The target is UPF0122 protein LCA_0713 from Latilactobacillus sakei subsp. sakei.

Target sequence: MELAQNARMNSLFEFYGALLTAKQHSYLSLYYGDDFSLGEIAEEYQVSRQAVYDNIRRTEKILEGYEAKLHLFQNYEQQNASADALQKYIQAQYPNDQQLAKLLADLLNLTEQ

Starting minibinder sequence: SSYAEEMAEVFKIFNEQLGDVKDLIDNVIKKHGDTLDPDELFEEAAAELINSFDELVAKNPGASLRVLKKVMMKMFRYAKAFFESLA

A model of the two together, with the target as the first chain:
């Protein structure tokens, strides 16, 4: 299993999963979230392995299409990188400013919600 | 206040687009309703909605991309709820 591909699809599913049909949501959740095989999903839904595979592949393309226009995951990644850089800057330049550290911690906690 | 102002702007722009979203849904049904089930019709509507994002941005030059992305997400949820009510 490719860890980077699995991680990416789980992230896109977090951002866009509510926009999928019930079947798309279920197949992707089982395959990427719960590590079900194509055969296990096919048996659960009484369809062919090829039908499951085709649905998952189409859903992956749909999620990538949403991300290509909306960039919700990319923006999240960029915000995390900027927050990390800000935290390092504050620790280096203002190590004794407890109020600034608290304000940053509060901001980071809100962005994780 | 900033959050409330943002959500008010999202709601305002979404309501301005609602007629166009309803027209988009009607056109998808007219074009594909004889051959596609409600889930497949939603997929077609969603594809057309996402392809309209650049026009939404162009129509609303004073709105931030953050606001317009939230408007787009509301349009998706509206279309999904509509087609789920048919299934």
């Amino acid at each position: 299993m490719e860890l980077a591909q699995n991680a990416r699809m789980n992230s896109l599913f977090e951002f866009y999963g509510a926009l999928l049909t019930a079947k798309q949501h279920s197949y992707l959740s089982l395959y990427y979230g719960d590590d079900f095989s194509l055969g296990e999903i096919a048996e659960e839904y009484q369809v062919s392995r090829q039908a499951v595979y085709d649905n998952i592949r189409r859903t992956e393309k749909i999620l990538e299409g949403y991300e290509a226009k909306l960039h919700l995951f990319q923006n999240y990644e960029q915000q995390n990188a900027s927050a990390d850089a800000l935290q390092k800057y504050i620790q280096a330049q203002y190590p004794n400013d407890q109020q600034l550290a608290k304000l940053l911690a509060d901001l980071l906690n809100l962005t994780e919600q | 206040s900033s959050y409330a102002e943002e959500m008010a702007e999202v709601f305002k722009i979404f309501n301005e687009q609602l007629g166009d979203v309803k027209d988009l849904i009607d056109n998808v049904i007219k074009k594909h309703g004889d051959t596609l089930d409600p889930d497949e019709l939603f997929e077609e509507a969603a594809a057309e909605l996402i392809n309209s994002f650049d026009e939404l941005v162009a129509k609303n030059p004073g709105a931030s991309l953050r606001v317009l992305k939230k408007v787009m997400m509301k349009m998706f949820r509206y279309a999904k709820a509509f087609f789920e009510s048919l299934a």

Every structure and outcome here is a computed prediction, and none has been confirmed by experiment.

## Step 1: position 72

What is the verdict on M to F at binder position 72? Strongly detrimental, by prediction. The methionine, on helix 3, rests against the target's L70, and with phenylalanine the binder has no reliable placement. A rigid ring may not fit where the flexible chain does. The starting design remains the current lead.

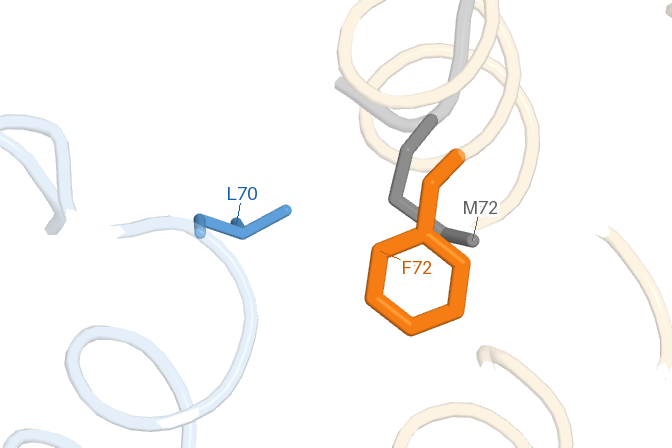
M to F at position 72 beside target L70, with the old side chain gray, the new one orange and the target's residues blue. Throughout, dashed lines are the polar contacts of just the one model drawn; some don't hold up in repeat predictions, and the text doesn't count them.

## Step 2: position 54

Would a variant with D to Q at position 54 outcompete the current lead for the target? No, it is predicted to lose. The aspartate, on helix 2, forms a salt bridge with the target's K69, which the uncharged glutamine only grazes. Losing the charge pair probably outweighs a new contact between binder F53 and that lysine. The edit is dropped.

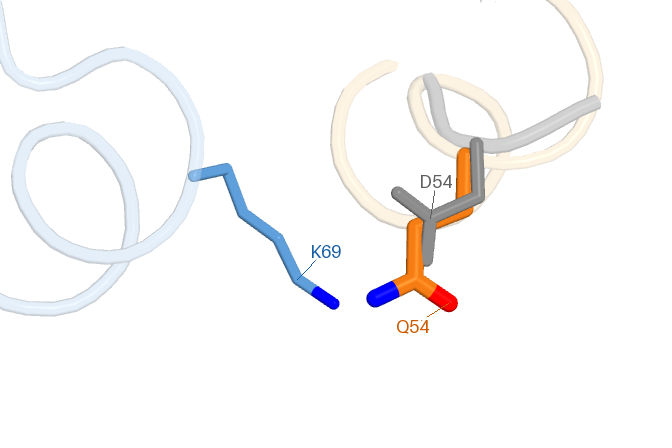
D to Q at position 54, with target K69.

## Step 3: positions 39 and 73

Which label fits D to N at position 39 with M to F at position 73: beneficial, detrimental or neutral? Beneficial, as modelled. On helix 3, the phenylalanine keeps methionine's contacts with target L19 and L72 and also reaches Y16. On helix 2, the asparagine loosens the contact with target T21. Fuller coverage of a hydrophobic patch is the likelier cause, though neither edit is tested alone. Both enter the current lead.

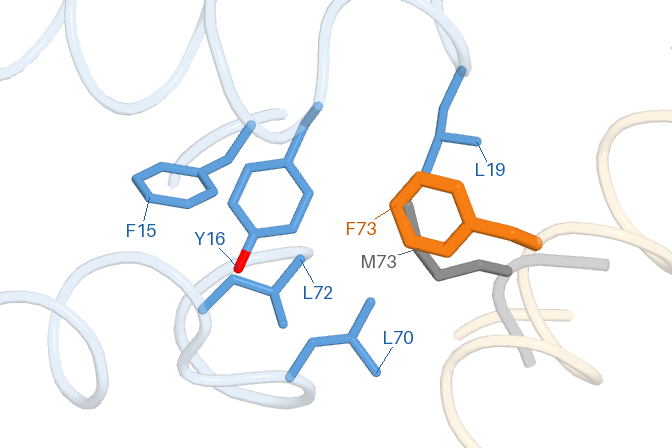
M to F at position 73, among target F15, Y16, L19, L70 and L72.

## Step 4: positions 43 and 53

Does E to I at position 43, together with F to Y at position 53, raise binding? It doesn't; predicted binding falls sharply. Both sit on helix 2, where the glutamate hydrogen-bonds to target Q24 and pairs with target R58, and the phenylalanine lies against target L70. Isoleucine can make neither polar interaction, but the new complex is too uncertain to divide the blame. Neither edit is kept.

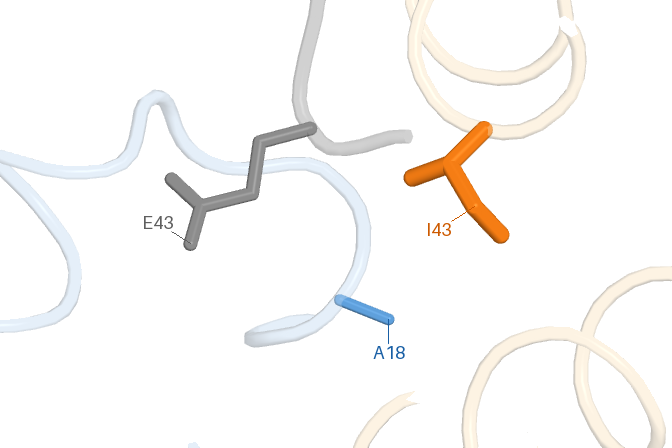
E to I at position 43, with target A18 and the old binder laid onto the new pose.

## Step 5: positions 50 and 76

Is binding tighter, looser or the same with I to Y at position 50 and F to V at position 76? About the same, by prediction. On helix 2, the tyrosine keeps isoleucine's contact with target Y66 but trades target K69 and L70 for G65. On helix 3, the valine still meets target L19 and Y66. Added packing by binder N39, F53 and M72 may offset any loss. The current lead is unchanged.

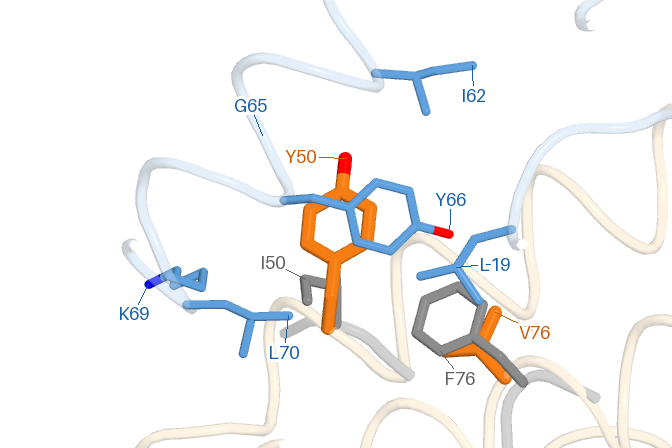
I to Y at position 50 and F to V at position 76, with target L19, I62, G65, Y66, K69 and L70.

## Step 6: position 48

What is the verdict on E to K at position 48? Detrimental, as computed. The edit reverses a charge on helix 2, but neither side chain holds a lasting contact with the target. Binder K69 gains a contact with target L72, which does not explain the decline. The glutamate stays.

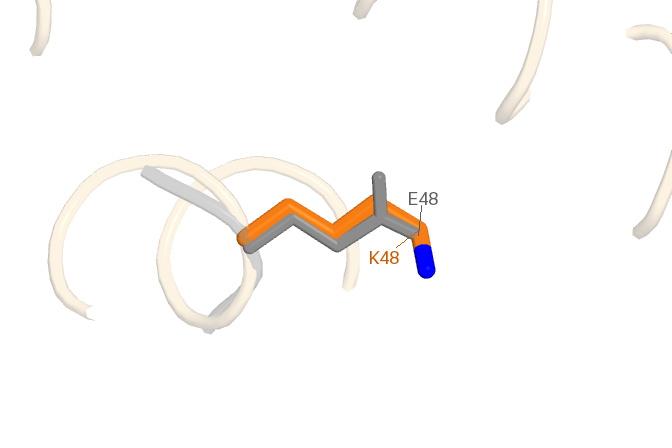
E to K at position 48, with no target residue close enough to draw.

## Step 7: positions 54 and 76

Would D to Q at position 54 with F to L at position 76 outcompete the current lead? No, it is expected to lose badly, and no dependable bound structure emerges. The edits remove the charge that pairs with target K69 and the ring that covers target L19 and Y66. The glutamine alone costs less in step 2, so the leucine may add to the harm, although the background differs. Both are discarded.

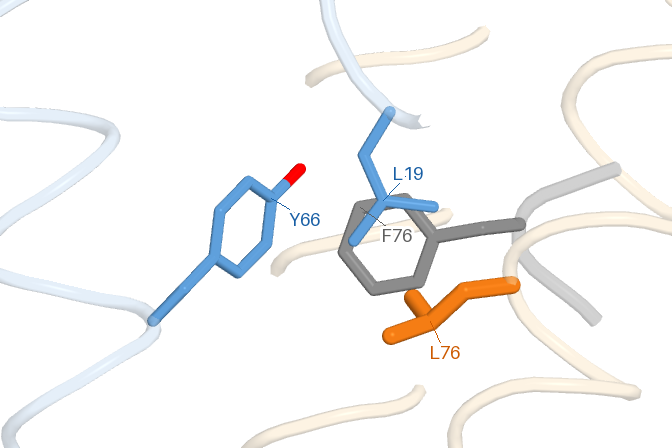
F to L at position 76, with target L19 and Y66.

## Step 8: position 76

Is F to S at position 76 beneficial, detrimental or neutral? Detrimental, by a wide predicted margin. The serine still touches target L19 but no longer reaches target Y66. A small polar side chain probably leaves this hydrophobic surface poorly covered, and new contacts elsewhere, with target T21, I62 and Q113, do not make up for it. The phenylalanine stays.

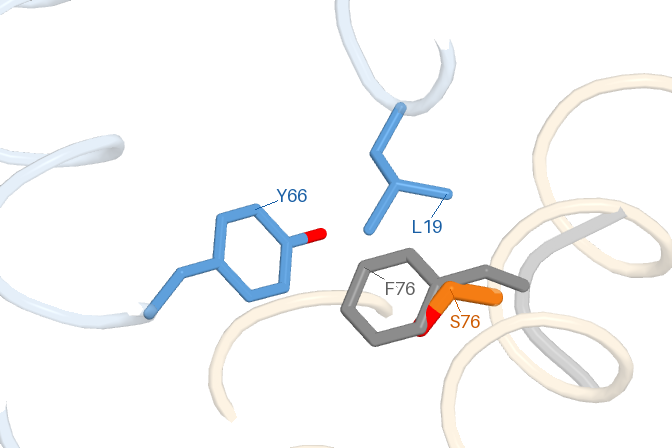
F to S at position 76, with target L19 and Y66.

## Step 9: position 80

Does K to V at position 80 raise binding? It doesn't; it lowers predicted binding. The lysine, on helix 3, hydrogen-bonds to the backbone of target A18 and L20. Valine's short side chain has no donor and only skims target L19, L20 and T21, which likely explains the drop. Binder R77 picks up a bond to the A18 backbone, while binder E43 loses its bond to target Q24. The lysine is retained.

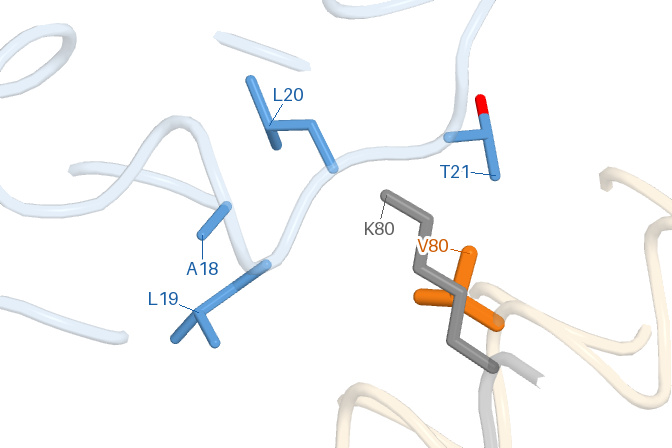
K to V at position 80, with target A18, L19, L20 and T21.

## Step 10: positions 39 and 77

Is binding tighter, looser or the same with N to D at position 39 and R to L at position 77? Tighter, as modelled. The restored aspartate settles against target T21 again. On helix 3, an arginine with no stable target contact gives way to a leucine that brushes target A18. These modest changes do not reveal which edit matters more. Both are carried into the current lead.

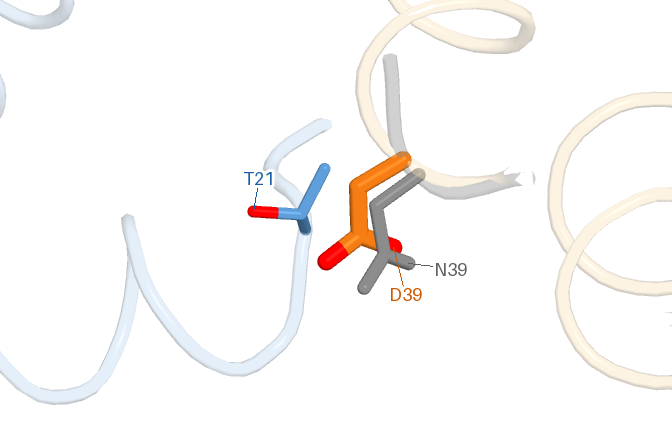
N to D at position 39, with target T21.

## Step 11: position 51

What is the verdict on N to D at position 51? Neutral, by prediction. The asparagine, on helix 2, just reaches the target's K69. An aspartate could in principle pair with that lysine, yet it forms no persistent contact, which suggests the position is peripheral. The edit is not kept.

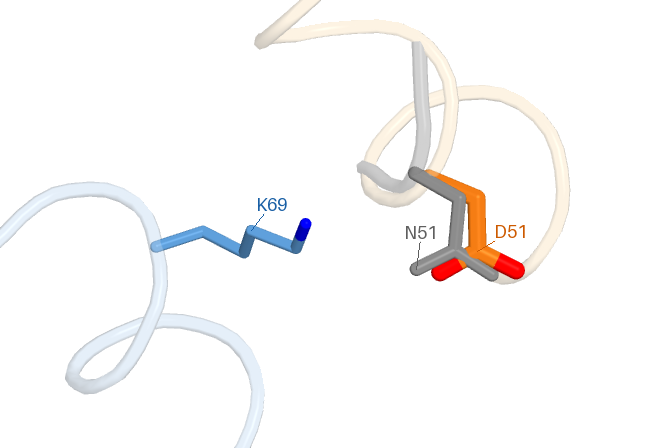
N to D at position 51, with target K69.

## Step 12: position 42

Would F to Y at position 42 outcompete the current lead? Yes, it is predicted to. The ring, on helix 2, still lies against target L19 and T21, and the tyrosine adds a hydrogen bond to the L19 backbone. The gain plausibly comes from a hydroxyl finding a partner at no cost in packing. This variant becomes the current lead.

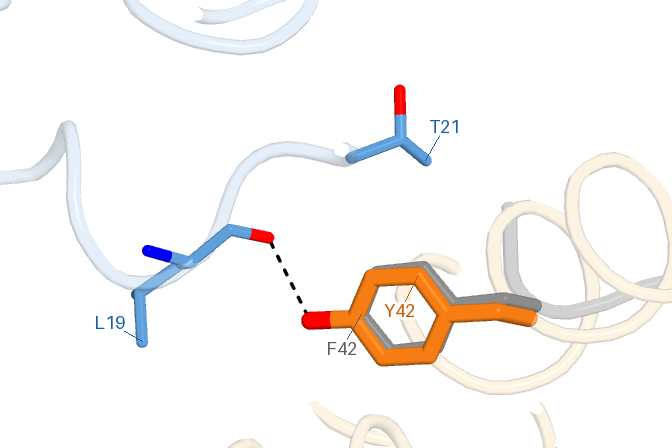
F to Y at position 42, with target L19 and T21.

## Step 13: positions 53 and 69

Which label fits F to Y at position 53 with K to R at binder position 69: beneficial, detrimental or neutral? Severely detrimental, as computed. Both original residues press on target L70, and the lysine, on helix 3, also hydrogen-bonds to its backbone. The variant cannot be placed with confidence, so the cause is unclear. Tyrosine at 53 also appears in step 4, making it a suspect, but it is never tested alone. Both edits are dropped.

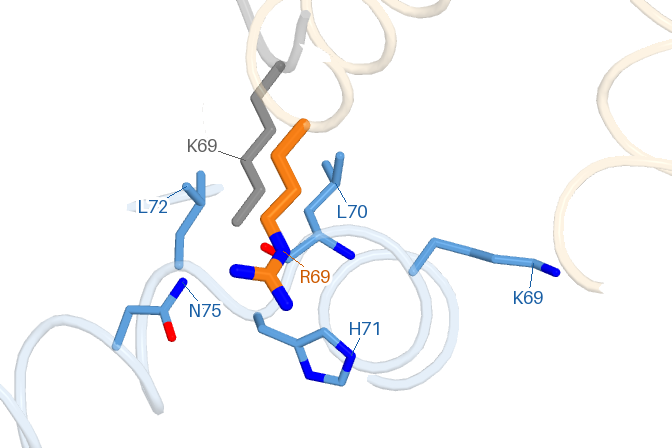
K to R at binder position 69, with target K69, L70, H71, L72 and N75.

## Step 14: position 72

Does M to Y at position 72 raise binding? It doesn't; modelled binding is far weaker. The tyrosine leans on target L70, which the methionine now only grazes, but binder I50 shifts away from target K69 and L70 toward G65. Together with step 1, this suggests that an aromatic ring here disturbs the neighbouring fit. The methionine stays.

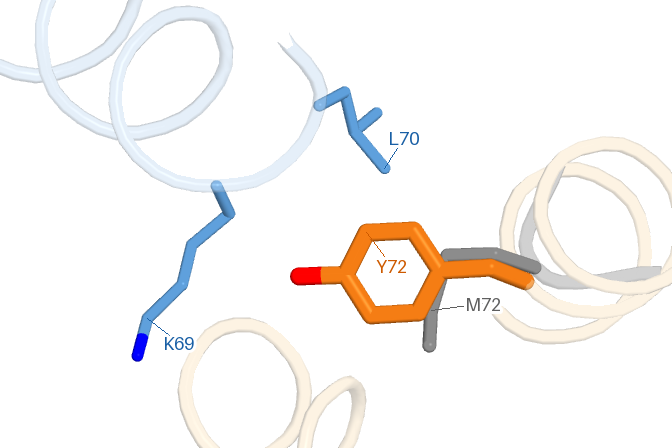
M to Y at position 72, with target K69 and L70.

## Step 15: position 42

Is binding tighter, looser or the same with Y to I at position 42? Much looser, by prediction, with no trustworthy bound arrangement. Isoleucine lacks both the hydroxyl that can bond to the backbone of target L19 and the ring that spans target L19 and T21. Since phenylalanine supports binding in earlier modelled variants, losing the ring probably matters greatly. The tyrosine is retained.

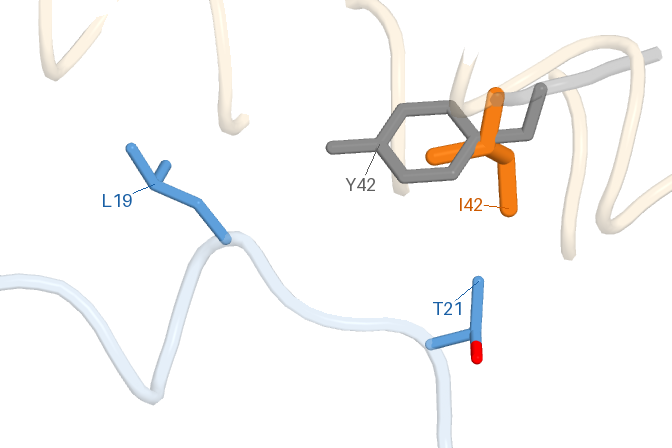
Y to I at position 42, with target L19 and T21.

## Step 16: position 43

What is the verdict on E to Y at position 43? Detrimental, as modelled. The tyrosine keeps a hydrogen bond to target Q24 and lies along target Q24, R58 and I62, but it cannot form the salt bridge with R58. Binder Y42 also loses its packing against target L19. The charge pair seems worth more than the extra surface, and the glutamate stays.

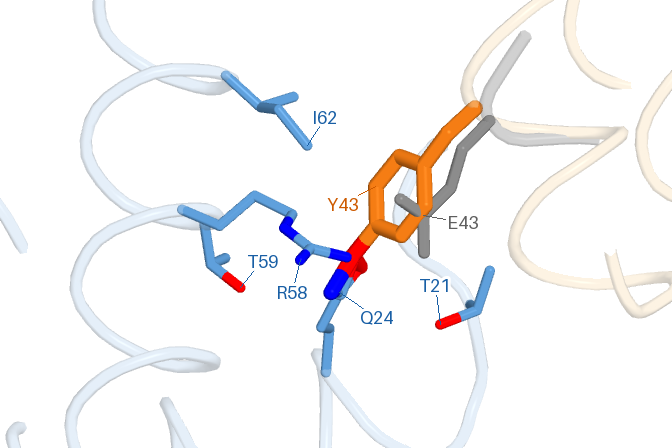
E to Y at position 43, with target T21, Q24, R58, T59 and I62.

## Step 17: positions 73 and 76

Would F to M at both positions 73 and 76 outcompete the current lead? Plausibly not; the predictions look evenly matched. Binder M76 still meets target L19 and Y66, while binder M73 keeps L19 but gives up target Y16 and L72. The salt bridge to target K69 and binder Y42's packing on target T21 also go. New contacts from other binder residues to target A18, L72 and Q113 may compensate. Both phenylalanines stay.

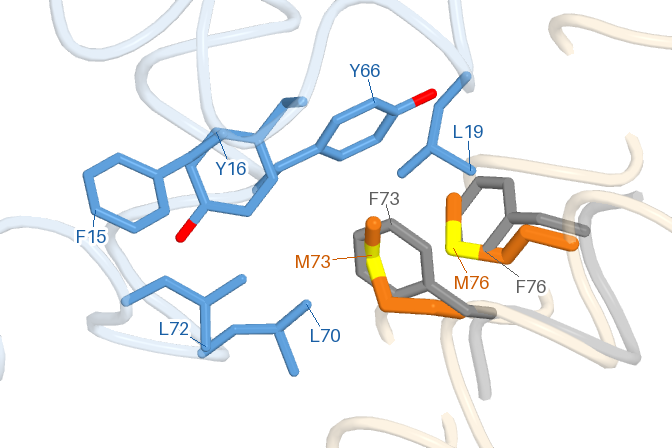
F to M at positions 73 and 76, with target F15, Y16, L19, Y66, L70 and L72.

## The resulting design

Which design comes out best? The variant from step 12, which has a confidently modelled interface and is predicted to bind far better than the start. It carries F to Y at position 42, M to F at position 73 and R to L at position 77.

Final sequence: SSYAEEMAEVFKIFNEQLGDVKDLIDNVIKKHGDTLDPDELYEEAAAELINSFDELVAKNPGASLRVLKKVMFKMFLYAKAFFESLA

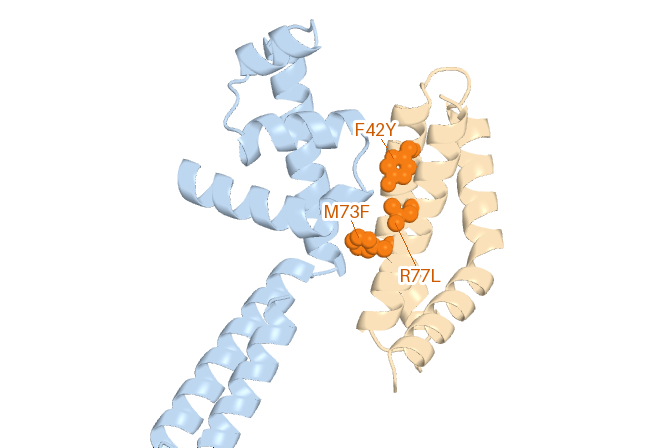
The whole final complex, with the target pale blue, the binder pale orange and the side chains that differ from the start as orange spheres.

What does this target want from a binder? The predictions favor hydrophobic side chains from helices 2 and 3 over target Y16, L19, Y66, L70 and L72, supplied by binder I50, F53, F73 and F76. Valine or methionine at 76 is tolerated in the pairings tried. Around this core they favor tyrosine at 42 and lysine at 80 to bond to the target backbone, and acidic residues at 43 and 54 to meet target R58 and K69. Binder K69 also bonds to the backbone, though its value, like that of binder F73 and L77, is never isolated.

The predictions argue against aromatic rings at binder position 72, serine at 76, isoleucine at 42, valine at 80, lysine at 48 and removing the charge at 43 or 54. With less certainty, they also disfavor tyrosine at 53.